Q: The target is the putative gamma-glutamylcyclotransferase PH0828.

Target sequence: MSYKEKSVRIAVYGTLRKGKPLHWYLKGAKFLGEDWIEGYQLYFEYLPYAVKGKGKLKVEVYEVDKETFERINEIEIGTGYRLVEVSTKFGKAFLWEWGSKPRGKRIKSGDFDEIR

Starting binder: NNVVGDPELVEAIKKEIEEGKESLKSLKEELDEHKSKRIKNIIKRHIKFLEDMLKEAEKELEEALQQ

All structures and outcomes here come from computation rather than measurement.

Is H to Q at binder position 34 deleterious to binding?

A: No, it is predicted to be neutral. H34 sits in a loop and rests against target Y46, whereas glutamine finds no lasting partner. That contact appears dispensable, and the starting binder remains the template.

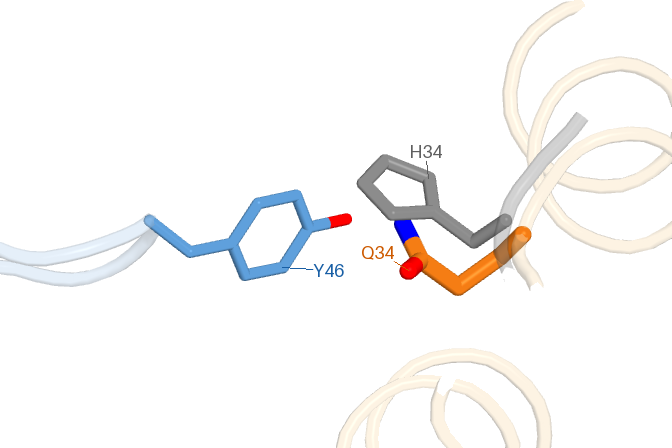
H to Q at position 34 beside target Y46, with the old side chain gray, the new one orange and target residues blue. Here and below, any dashes link polar atoms that lie close in one sampled model; only those that persist from model to model count as bonds in the text.

Q: What does E to T at position 16 do to affinity?

A: It leaves predicted affinity about the same. E16, in the first helix, forms a salt bridge with target K27. Threonine gives up the charge but lies against target W24 and K27, which may compensate. Binder H46 also loses contact with target L22. The swap is not kept.

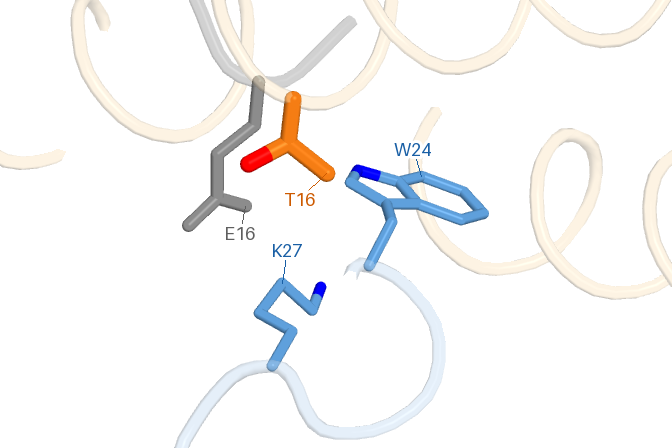
E to T at position 16, with target W24 and K27.

Q: With R to S at position 45, would the binder hold on more firmly?

A: No, less firmly, according to the prediction. R45, in the second helix, only grazes target I75, G78 and T79, yet with serine the binder cannot be placed reliably. Such light contacts do not explain the loss.

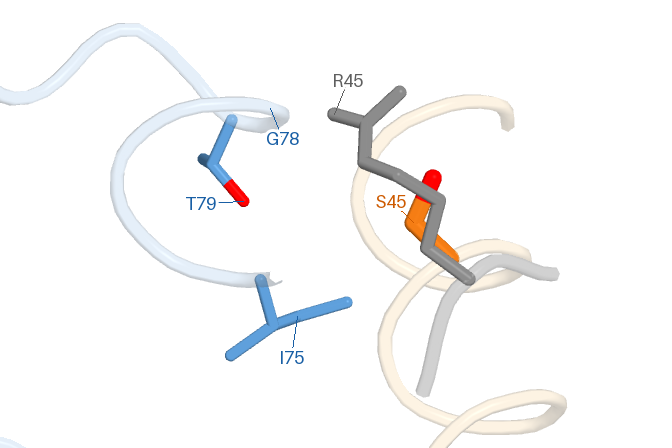
R to S at position 45, with target I75, G78 and T79.

Q: Would the variant with E to F at position 16 bind better or worse than the template?

A: Neither; modelled binding is about the same. Phenylalanine trades the salt bridge to target K27 for packing against target W24 and R71. Meanwhile, binder H46 loses its packing with target L22 and Y25, and binder E56 its salt bridge to R71. Gains and losses may cancel, and the template stays.

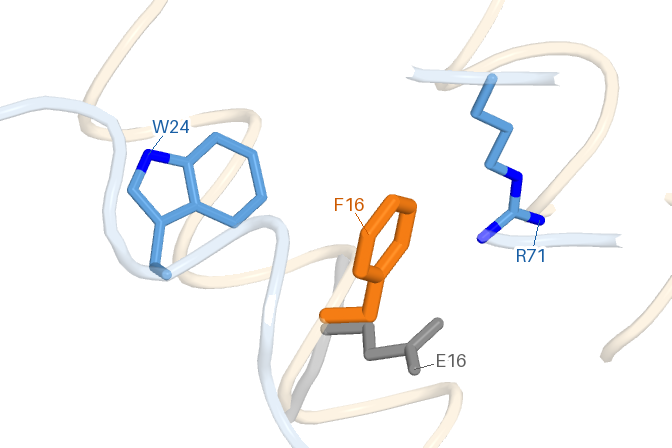
E to F at position 16, with target W24 and R71 and the old binder laid onto the new pose.

Q: Is A to T at position 57 harmful or helpful to the complex?

A: Helpful, with a large predicted gain. Alanine at this second-helix position makes no steady contact. Threonine brushes target W24 and K27, and binder M53 now reaches target R71. A slightly larger side chain with a hydroxyl may suit a spot between a ring and a lysine, though these modest contacts hardly account for so much. This variant becomes the template.

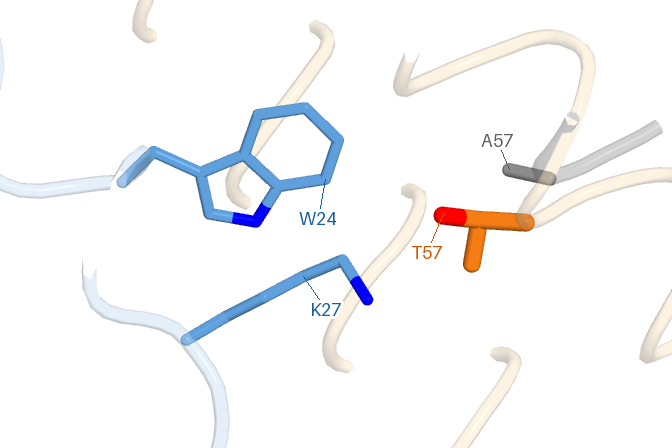
A to T at position 57, with target W24 and K27.

Q: Is H to D at position 46 deleterious?

A: Yes, it is predicted to be severely so. H46, in the second helix, nestles against target L22, Y25 and I75 and hydrogen-bonds to Y25. With aspartate, no dependable binding arrangement emerges. A short, charged side chain probably fits poorly in this largely nonpolar patch.

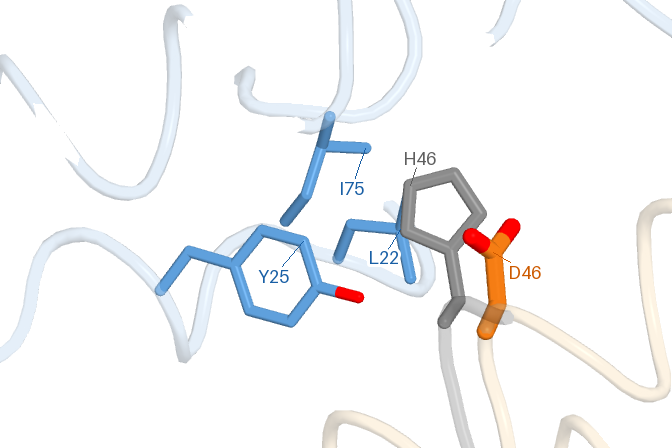
H to D at position 46, with target L22, Y25 and I75.

Q: With T57 in the template, what does E to F at position 16 do to affinity?

A: It sharply reduces predicted affinity. Here E16 has a backbone hydrogen bond with target W24 as well as the K27 salt bridge. The variant docks differently, with phenylalanine against target T15, P21, L22, Y46 and L47 and a backbone hydrogen bond to Y46. A swap that is neutral in one template can thus be costly in another.

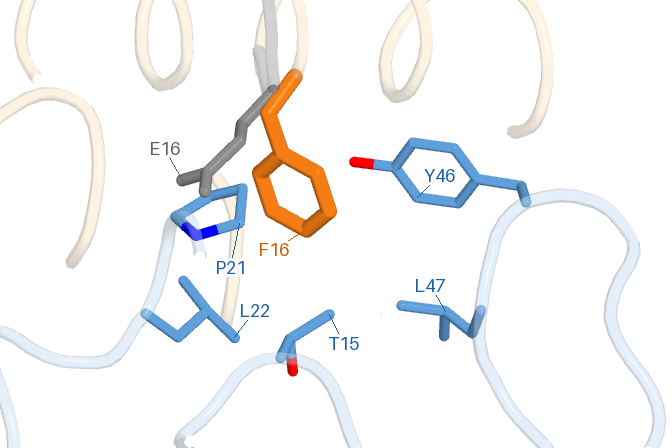
E to F at position 16, with target T15, P21, L22, Y46 and L47 and the old binder laid onto the new pose.

Q: Would L to I at position 50 give a firmer hold?

A: No, a weaker one is expected. Both side chains reach from the second helix to target W24 and Y25, and binder E30 and I43 even gain contacts with target Y46. The contacts leave the loss unexplained, though isoleucine's branching near the backbone may fit less well.

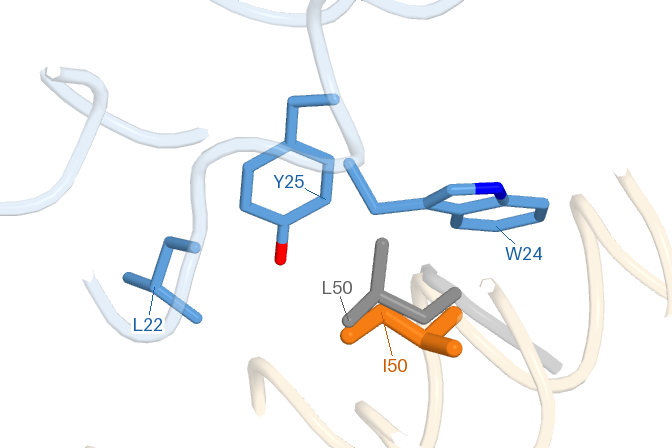
L to I at position 50, with target L22, W24 and Y25.

Q: Would M to Y at position 53 bind better or worse than the template?

A: Far worse, by prediction. M53, also in the second helix, touches target W24, Y25, K27 and R71, while the tyrosine variant has no convincing placement. Flexible methionine can probably thread between these residues where a rigid ring cannot.

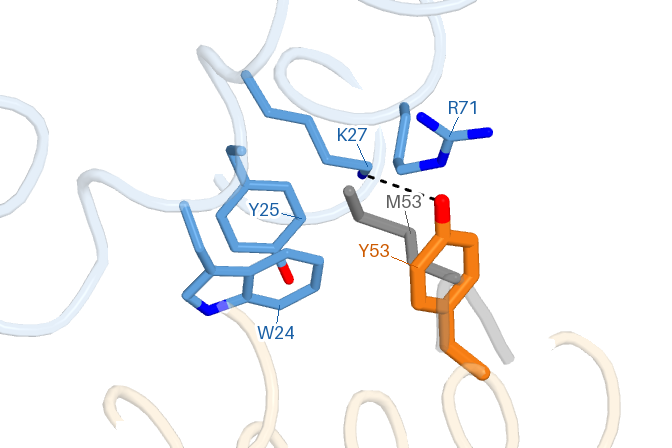
M to Y at position 53, with target W24, Y25, K27 and R71.

Q: Is M to I at position 53 harmful or helpful?

A: Very harmful to the modelled complex. Of methionine's partners, isoleucine keeps only target W24. Binder E16 loses its hydrogen bond with W24, and binder L54 and L27 lose their packing with target W24 and L22, respectively. New links from binder E30 to target Y46 and binder R38 to target E45 do not compensate. The position seems to need reach as well as nonpolar character.

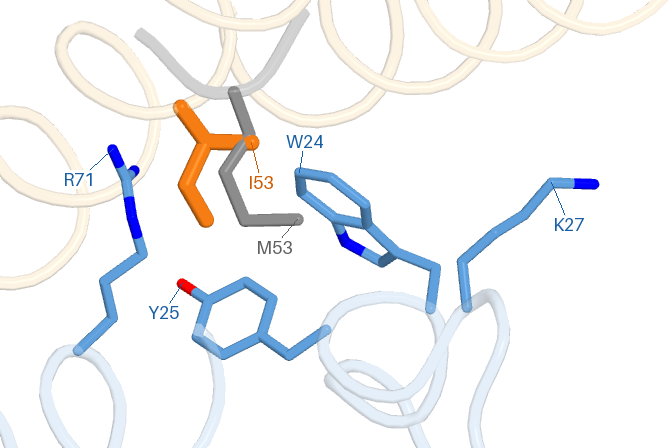
M to I at position 53, with target W24, Y25, K27 and R71.

Q: Is E to D at position 19 deleterious?

A: No, the computed effect is neutral. Either acid at this first-helix position only skims target W24, so shortening it probably sacrifices little. The template keeps E19.

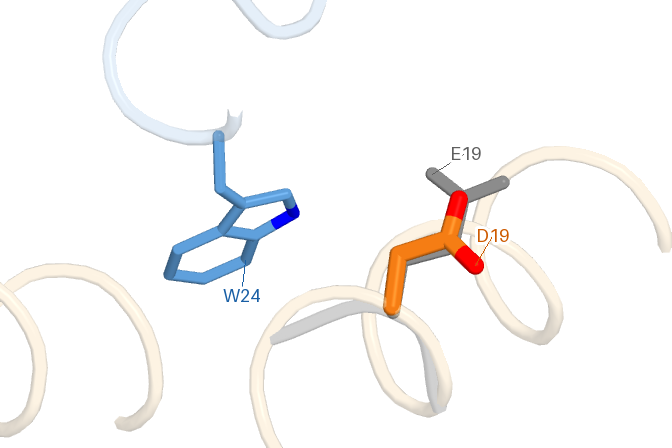
E to D at position 19, with target W24.

Q: What does R to E at position 38 do to affinity?

A: Predicted affinity hardly moves. R38, in the second helix, lies near the like charge of target R103, and glutamate turns that pairing into a salt bridge. Water may screen these charges enough that neither pairing matters much. The swap is not carried forward.

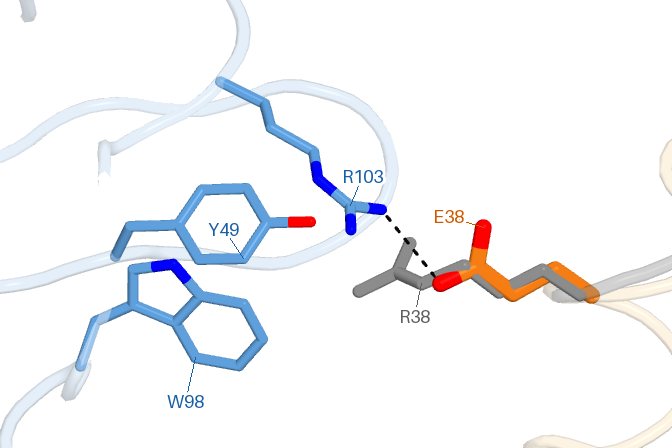
R to E at position 38, with target Y49, W98 and R103.

Q: With F to I at position 49, would the binder hold on more firmly?

A: Yes, a firmer hold is predicted. F49, in the second helix, lies against target Y25, R71, E74 and I75. Isoleucine keeps all but E74, while binder L50 loses contact with target W24. Since contacts are lost, the gain may reflect a more comfortable fit for the smaller nonpolar side chain. This variant becomes the template.

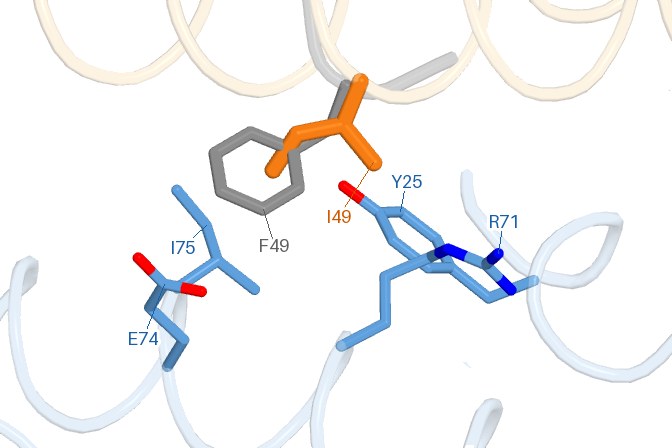
F to I at position 49, with target Y25, R71, E74 and I75.

Q: Would H to Y at position 46 bind better or worse than that template?

A: Much worse, in the prediction. Tyrosine still meets target L22 and I75, but replaces histidine's packing and hydrogen bond at target Y25 with a backbone hydrogen bond, and adds a bond to target T79. Binder S23, R45 and M53 lose contacts with target P21, I75 and K27, respectively. The larger ring may nudge the surrounding interface out of place.

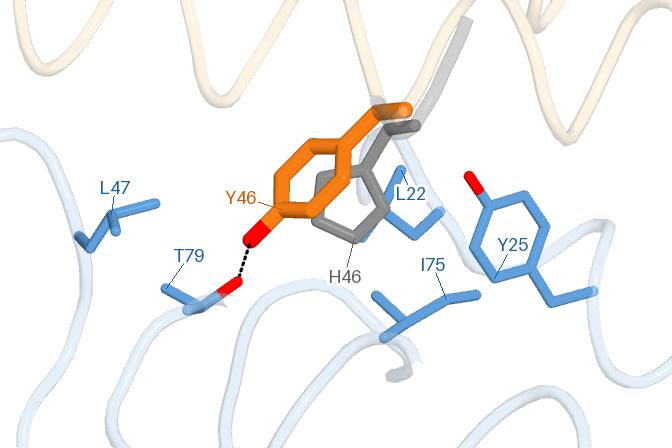
H to Y at position 46, with target L22, Y25, L47, I75 and T79.

Q: Is G to W at position 20 harmful or helpful?

A: Strongly harmful to predicted binding. G20, in the first helix, sits just within reach of target W24. With tryptophan, the binder docks differently and the new ring has no stable target contact. There is probably too little room for it in the original arrangement.

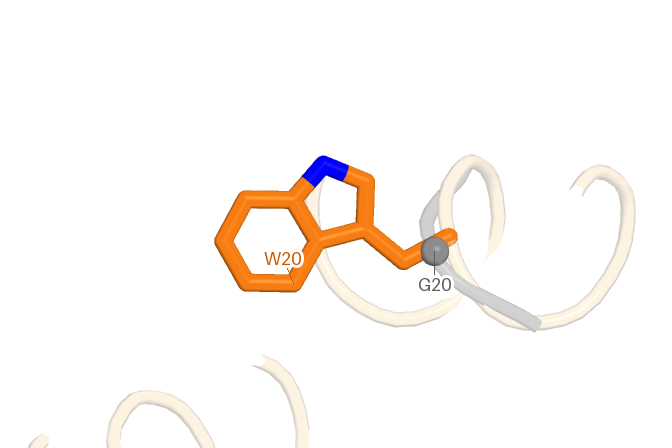
G to W at position 20, with the old binder laid onto the new pose and no target residue close enough to draw.

Q: Is E to Y at position 16 deleterious?

A: Yes, the computed loss is large. Tyrosine retains a backbone hydrogen bond with target W24 and adds packing against W24 and K27. However, binder R45 loses contact with target I75, and binder M53 with target K27, although binder L50 regains W24. The ring may compete with M53 for space near K27.

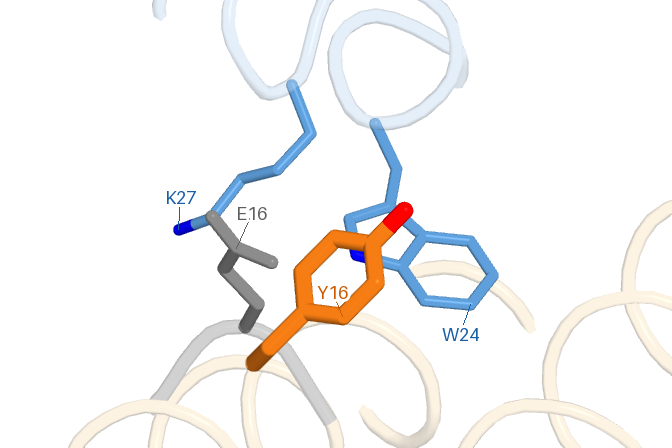
E to Y at position 16, with target W24 and K27.

Q: Which design is best overall?

A: The one combining A to T at position 57 with F to I at position 49. It is predicted to bind far better than the starting binder, and its interface is modelled with confidence.

Final binder: NNVVGDPELVEAIKKEIEEGKESLKSLKEELDEHKSKRIKNIIKRHIKILEDMLKETEKELEEALQQ

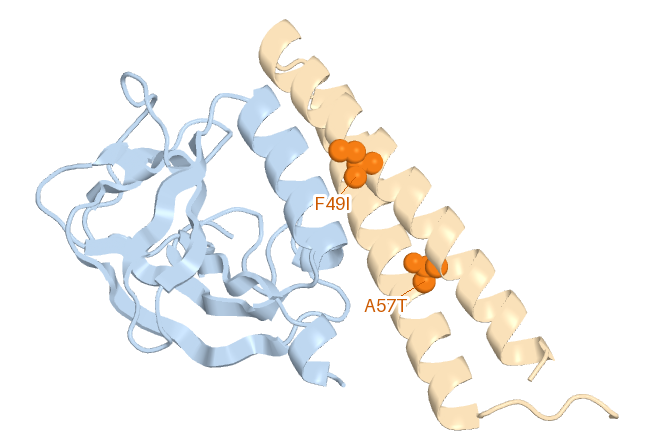
The final complex, with the target pale blue, the binder pale orange and the side chains that differ from the start as orange spheres.

Q: What does this target want from a binder?

A: The predictions favor a helix fitted closely against target L22, W24, Y25, R71 and I75. On the binder, that means histidine at 46 to pack and hydrogen-bond with target Y25, compact isoleucine at 49, leucine at 50 and long, flexible methionine at 53. They also favor arginine over serine at 45, and threonine at 57, which hydrogen-bonds to target K27 in the final model.

Binder positions 19, 34 and 38 tolerate the swaps tried, and an added salt bridge at 38 brings no clear predicted gain. The predictions argue against aspartate or tyrosine at 46, isoleucine at 50 or 53, tyrosine at 53, tryptophan at 20 and, in templates carrying T57, aromatic rings at 16.